# Side-chain substitutions in a nanobody against a universal stress protein

The starting design is a nanobody that sets all three CDR loops against a strand and neighbouring helices of a universal stress protein from Nitrososphaerota.

Target: MLIKFSLVITLIYFLSINYRYYIMEKIKTILVPMDGSKNSFKALTKAIFLAKKCNSSITALFVLHTAFDNPNMIYIPQTQNELKKVEKFLATAKTQVTKNSIKFKKEIVFGHEAKEIIDFAQKGKFDLIVIGARGRGTIKQMLLGSVSNTIVHSSQVPVLVIK

Starting nanobody: EVQLVESGGGLVQPGGSLRLSCTASGMISKILAMGWYRQAPGNQRELAATIYSAGSTKYADSVKGRFTISRDKNTVYLQMNSLKPEDTAVYYCHLLTLSDSFNLLQYWGQGTQVTVSS

Predicted structure:
């Protein structure tokens, strides 16, 4: 009876160690959608923690949304001001990630936030999406912002939501 | 200097098909989107179809189900099926890029005429 319990505990421990090692090797590329909010930087901080444990690279993704139905709208000064803000917060993200000896890439794509994040992660064969629960425009009463809610429901890439 | 060269326009009967192509050449920074806009006489230029760098697409309601946009590297294609007289327009290739200095830049082709009539 005691020998059987010891073998079962040993087997459970071996299975647990091998399962953790297998998970560590499967997470090589982490995608962090960012909008410059506090919540997106909380997500980055957690992604850095995971990347250190899993020896992963981090890609920060910004989705630029501009109304292109009328081509005259592309030159609005708000778009240029947005890009200046994006440059600043991606530089901050780069510093935080590379300070931890993690490979960093920044990517900017155009389109609709949730759809482009899902498509980018799938096309790039990312192992994990780490995203904040809420973004810049999310009301306080919601548990998930519209972008993160859509990603959770529709992504085939695993998603970690940071509250 | 970035240049866009369109081809594949022409005259076609109602219900016919055409395939437009556009190749971007020169020193091209990060491509954000490639697409097709069209302008009928007396109208403003309007979106027909766009493909974003991650692969998602957007179509004008008037062409959904009939037009298909695709991209291979610096070349964008528009397959136009079940063409109607109201599709008659000049079709302009559009390229949206982001420079290394984070400037948004757009480029236009010279246009290719599509005419749908009996």
């Amino acid at each position: 009876m005691l020998i059987k319990f010891s073998l079962v505990i040993t087997l459970i421990y071996f299975l647990s160690i091998n399962y953790r090692y297998y998970i560590m090797e499967k997470i090589k590329t982490i995608l962090v959608p960012m909008d410059g909010s506090k919540n997106s930087f909380k997500a980055l901080t957690k992604a850095i923690f995971l990347a250190k444990k899993c020896n992963s690279s981090i890609t920060a993704l910004f989705v630029l949304h501009t109304a292109f139905d009328n081509p005259n709208m592309i030159y609005i000064p708000q778009t240029q001001n947005e890009l200046k803000k994006v440059e600043k917060f991606l530089a901050t993200a780069k510093t935080q990630v590379t300070k931890n000896s993690i490979k960093f890439k920044k990517e900017i794509v155009f389109g609709h936030e949730a759809k482009e994040i899902i498509d980018f992660a799938q096309k790039g064969k990312f192992d994990l999406i780490v995203i904040g629960a809420r973004g810049r425009g999310t009301i306080k009463q919601m548990l998930l912002g519209s972008v993160s809610n859509t990603i959770v429901h529709s992504s085939q890439v695993p998603v970690l939501v940071i509250k | 200097e970035v240049q866009l060269v369109e081809s594949g326009g022409g005259l076609v009967q109602p219900g016919g098909s055409l395939r437009l192509s556009c190749t971007a050449s020169g020193m091209i920074s990060k491509i954000l989107a490639m697409g097709w806009y069209r302008q009928a006489p007396g109208n403003q230029r309007e979106l027909a179809a766009t493909i974003y760098s991650a692969g998602s697409t957007k179509y004008a309601d008037s062409v959904k189900g009939r037009f298909t946009i695709s991209r291979d590297k610096n070349t964008v294609y528009l397959q136009m099926n079940s063409l109607k007289p109201e599709d008659t327009a000049v079709y302009y290739c559009h390229l949206l890029t982001l420079s290394d200095s984070f400037n948004l830049l757009q480029y236009w082709g010279q246009g290719t005429q599509v005419t749908v009539s009996s």

Numbering runs sequentially along each chain, not by an antibody scheme. In CDR1, K30 pairs with target E107, and L32 lies along target strand residues I108, V109 and F110. CDR2 reaches the helix carrying target E116 and F120, CDR3 places F102 between another helix and the strand, and the framework meets target P71. Structures and binding effects alike are computed, so however plausible, they remain unmeasured predictions.

1. Y52→G, A54→L and L96→W greatly improve predicted binding over the start. In CDR3, L96 meets only target F110, whereas the broad indole also reaches target L64, A67, I74 and T79, plausibly filling a hydrophobic hollow. In CDR2, L54 keeps target F120 and adds target V109 and a backbone hydrogen bond to target K123, while G52 gives up the tyrosine's packing. The contributions cannot be separated, and all three substitutions enter the baseline.

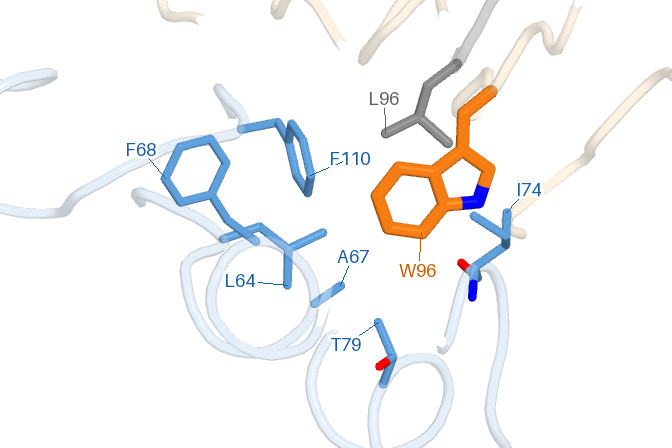
L96→W among target L64, A67, I74, T79 and F110, with the old side chain gray, the new one orange and target residues blue. These views use one predicted model apiece and draw its polar contacts as dashes; the text counts only contacts that most of the models share.

2. With L54→F and F102→N, predicted affinity decreases sharply. No reliable pose emerges, so only the old contacts offer clues. F102 lies against target V86, E87, L90, K106 and I108, a partly greasy surface that a small amide probably covers poorly, though the larger ring at 54 could also be responsible.

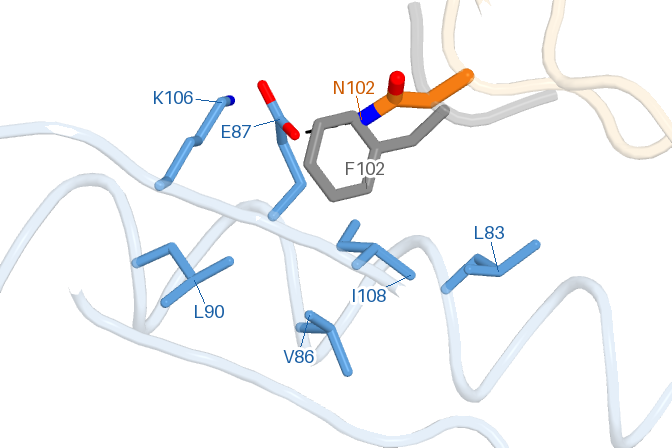
F102→N beside target V86, E87, L90, K106 and I108.

3. F102→R and L104→H strongly reduce predicted binding, leaving the nanobody's placement uncertain. In the baseline, L104 rests on target T79 and L83, along the helix that F102 also touches. Arginine might in principle pair with target E87, but this patch appears to prefer nonpolar side chains.

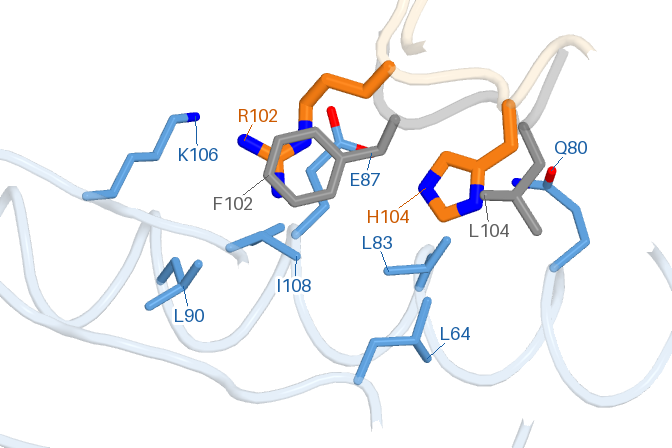
F102→R and L104→H laid onto the baseline pose, near target Q80, L83, E87 and I108.

4. S53→G, L98→F and F102→I bring a large decrease in predicted affinity, with no dependable structure. Baseline S53 only grazes target V109, while L98 and F102 share target I108. Moving the ring from 102 to 98 preserves hydrophobicity, so shape may matter too, although glycine could also loosen CDR2.

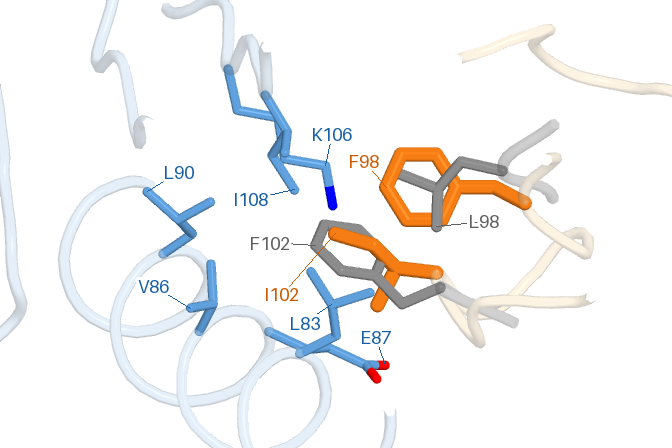
F102→I and L98→F near target L83, L90 and I108.

5. For K30→S with W96→L, predicted binding is reduced. Serine loses the salt bridge to target E107 and the hydrogen bond to the backbone of target I108. Leucine retains only target I74 of the tryptophan's partners, and the pose shifts. Either loss could explain the result.

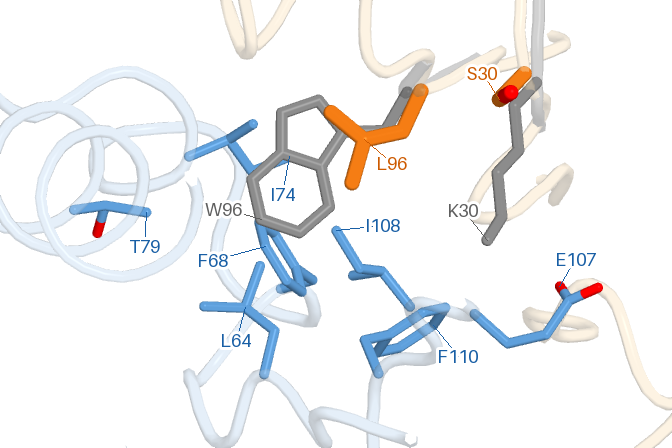
W96→L and K30→S with target L64, I74, E107, I108 and F110.

6. A33→S and L54→I decrease predicted affinity. The alanine methyl sits on target F110, which the more polar serine hardly reaches. Isoleucine keeps target F120 but loses target V109 and the backbone bond to target K123 as the nanobody shifts. Branching nearer the backbone may fit less well here.

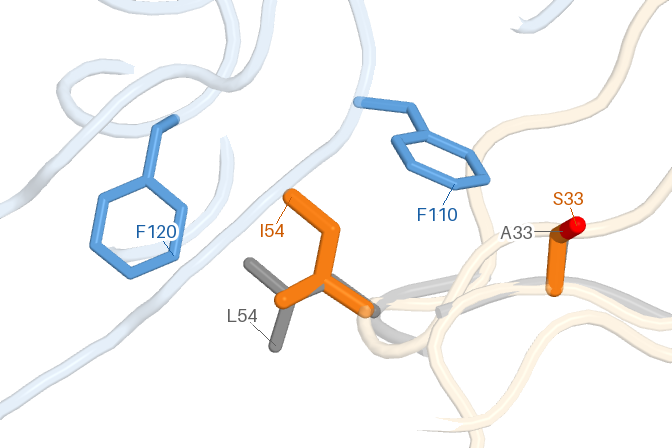
L54→I and A33→S beside target F110 and F120, with the old binder laid onto the new pose.

7. L54→K with S101→G greatly reduces predicted binding. Lysine forms a salt bridge with target E116 but abandons target V109 and F120, and in the shifted pose binder S56 loses its hydrogen bond to that glutamate. The charge pair seems a poor exchange for hydrophobic packing. Position 101 makes only glancing contact either way, though glycine may loosen the loop.

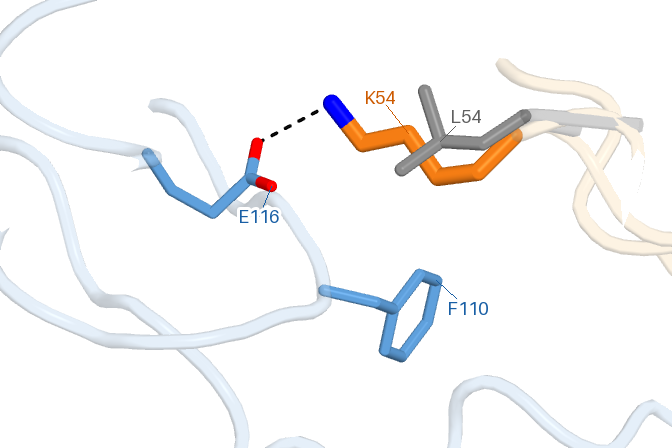
L54→K near target F110 and E116, with the old binder superimposed on the new pose.

8. With D100→E and Q106→N, predicted affinity increases, and both join the baseline. Their own contacts do not explain it: neither acid holds the target steadily, and both amides merely brush target I74. Nearby, binder L98 and F102 gain packing against target L83 while F102 loses target L90, so CDR3 may settle differently.

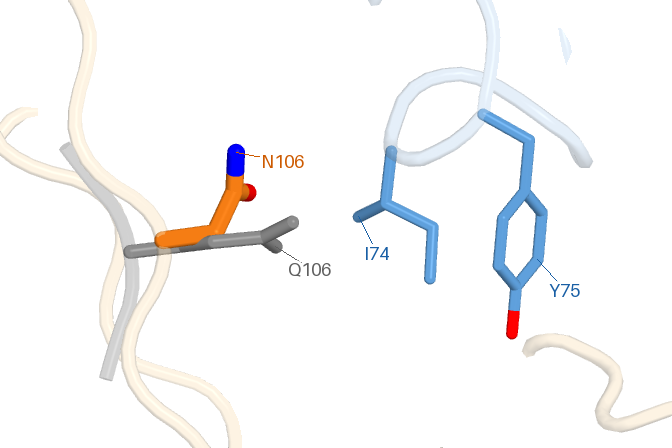
Q106→N beside target I74 and Y75.

9. K30→R and F102→L reduce predicted binding. Arginine preserves the salt bridge to target E107 but not the hydrogen bond to the backbone of target I108. Leucine keeps the backbone bond to target Q80 and contact with target E87, yet loses target L83, K106 and I108. Similar chemistry apparently does not guarantee the same fit.

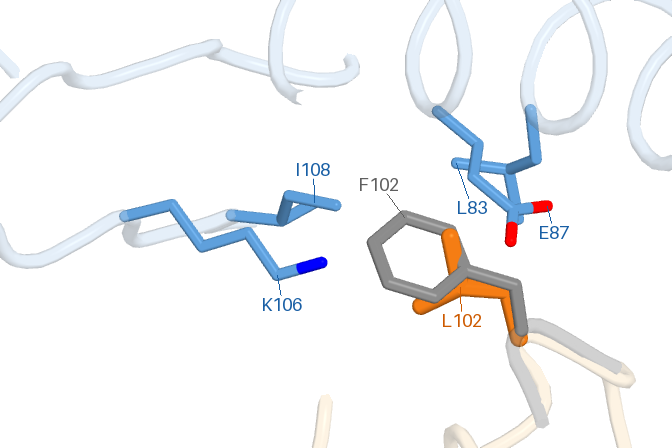
F102→L among target L83, E87, K106 and I108.

10. After L32→F and K58→R, predicted affinity decreases steeply, and the complex cannot be modelled with confidence. Baseline L32 lightly touches target L64, I108 and F110, and K58 leans on target F68. Both replacements are bulkier, so crowding is possible; light contact need not mean spare room.

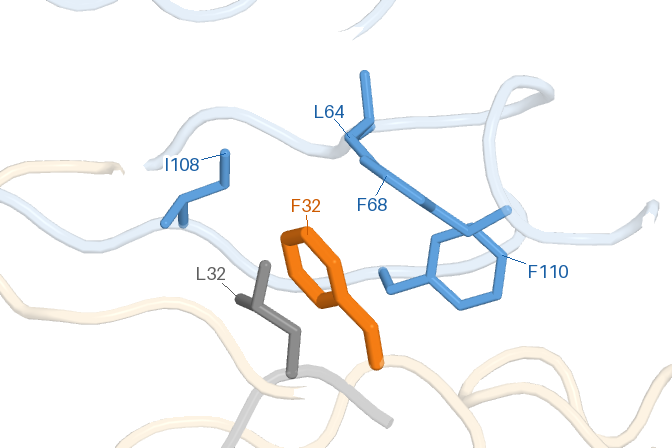
L32→F near target L64, F68, I108 and F110.

11. A33→L, G52→Y and W96→L leave predicted binding much reduced. L33 and Y52 both contact target D69 and F110, the tyrosine hydrogen-bonding to the aspartate, but L96 loses target L64, A67 and T79, and the pose moves. Added bulk around target F110 apparently cannot replace the indole, and may itself displace the nanobody.

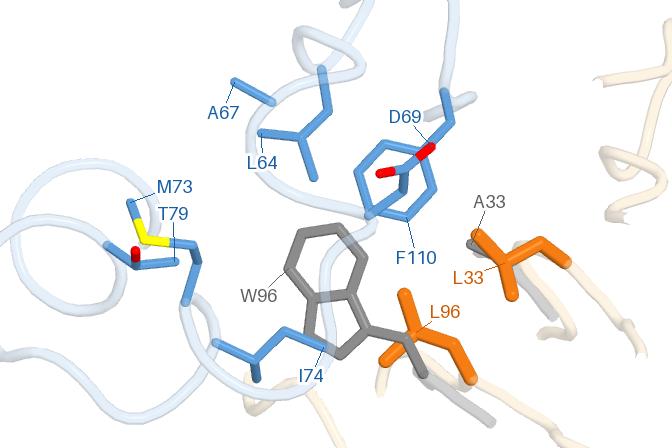
W96→L and A33→L with target L64, A67, D69, T79 and F110.

12. L98→V and L105→Y improve predicted binding, and both are carried forward. Valine touches target L83 and I108 more lightly than leucine, and neither residue at 105 has a steady partner, so direct contacts offer no explanation. The benefit may be indirect: binder F102 gains target V86 and L90, and binder L32 gains target V109.

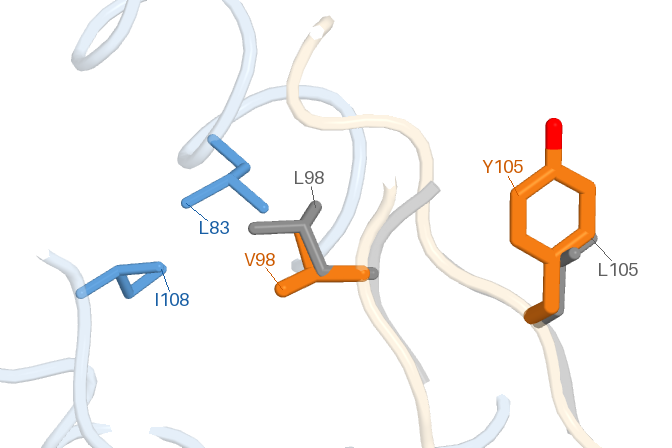
L98→V and L105→Y shown with target L83 and I108.

13. G52→F, S53→L and L104→F cause a large decrease in predicted affinity and yield no trustworthy pose. The small baseline residues at 52 and 53 skim target F110 and V109, while L104 already fits against target T79, Q80 and L83. Enlarging all three may overfill the interface.

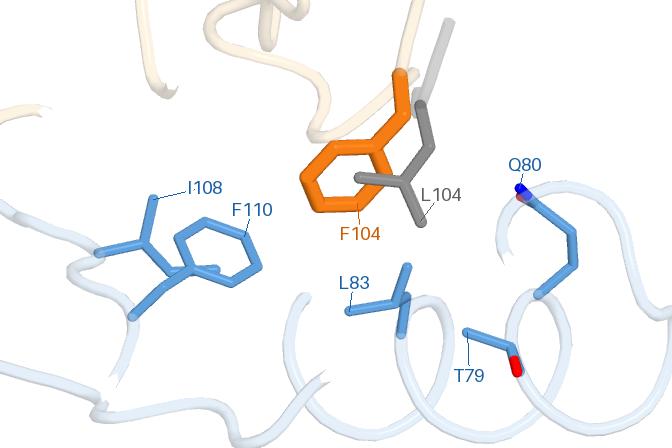
L104→F near target T79, Q80 and L83.

14. With K30→I and L104→S, predicted binding is heavily reduced, and the arrangement is again uncertain. Isoleucine cannot reproduce lysine's bonds to target E107 and the backbone of target I108. Serine offers little to replace leucine against target T79 and L83. Both losses may contribute.

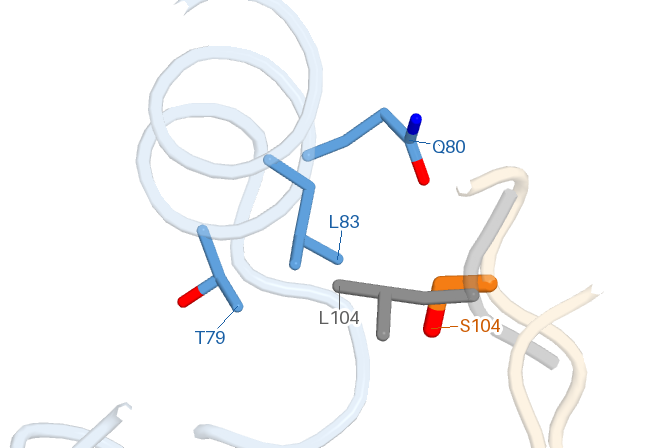
L104→S beside target T79, Q80 and L83.

15. S56→D and K58→R sharply decrease predicted affinity. Serine hydrogen-bonds to both target K115 and E116; aspartate gains a salt bridge with the former but brings like charge close to the latter, probably at a cost. Arginine keeps target F68 but loses target P71. The baseline stands.

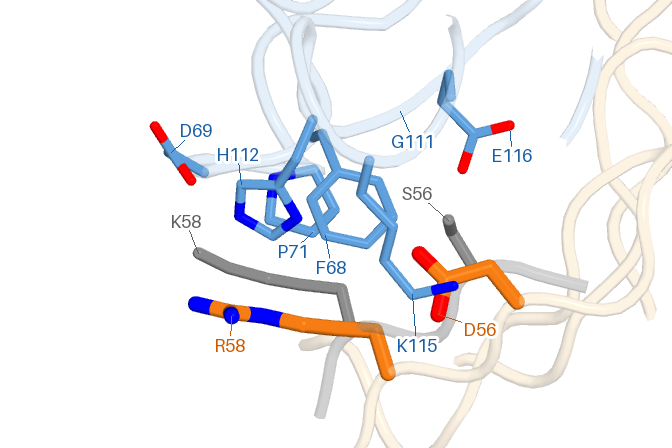
S56→D and K58→R near target F68, P71, K115 and E116.

The best overall is design 12, whose predicted binding is greatly improved over the start. It carries Y52→G, A54→L, L96→W, L98→V, D100→E, L105→Y and Q106→N, and its interface is confidently modelled.

Final nanobody: EVQLVESGGGLVQPGGSLRLSCTASGMISKILAMGWYRQAPGNQRELAATIGSLGSTKYADSVKGRFTISRDKNTVYLQMNSLKPEDTAVYYCHLWTVSESFNLYNYWGQGTQVTVSS

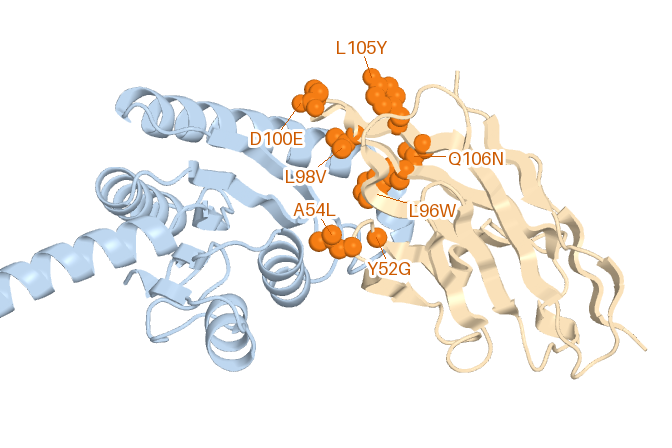
The final complex, with the target pale blue, the binder pale orange and side chains that differ from the start as orange spheres.

Against this target, the predictions favor a hydrophobic core with well-placed polar contacts, although no substitution is tested alone and individual roles are inferred. In CDR3, they favor tryptophan at 96, spanning target L64, T79 and F110; phenylalanine at 102, between the target's L83–L90 helical stretch and I108; and leucine at 104, against target T79 and L83. Elsewhere they favor leucine at 54 on target V109 and F120, with small residues at 33 and 52 beside target F110.

The preferred polar residues are lysine at 30, engaging target E107 and the strand backbone; neutral serine at 56, between opposite target charges; and lysine at 58, along target F68 and P71. Lightly engaged CDR3 positions appear to leave room for tuning. The predictions argue against polar replacements at 54, 102 or 104, losing the rings at 96 or 102, adding bulk at 32, 33 or 52, and placing an acid beside target E116.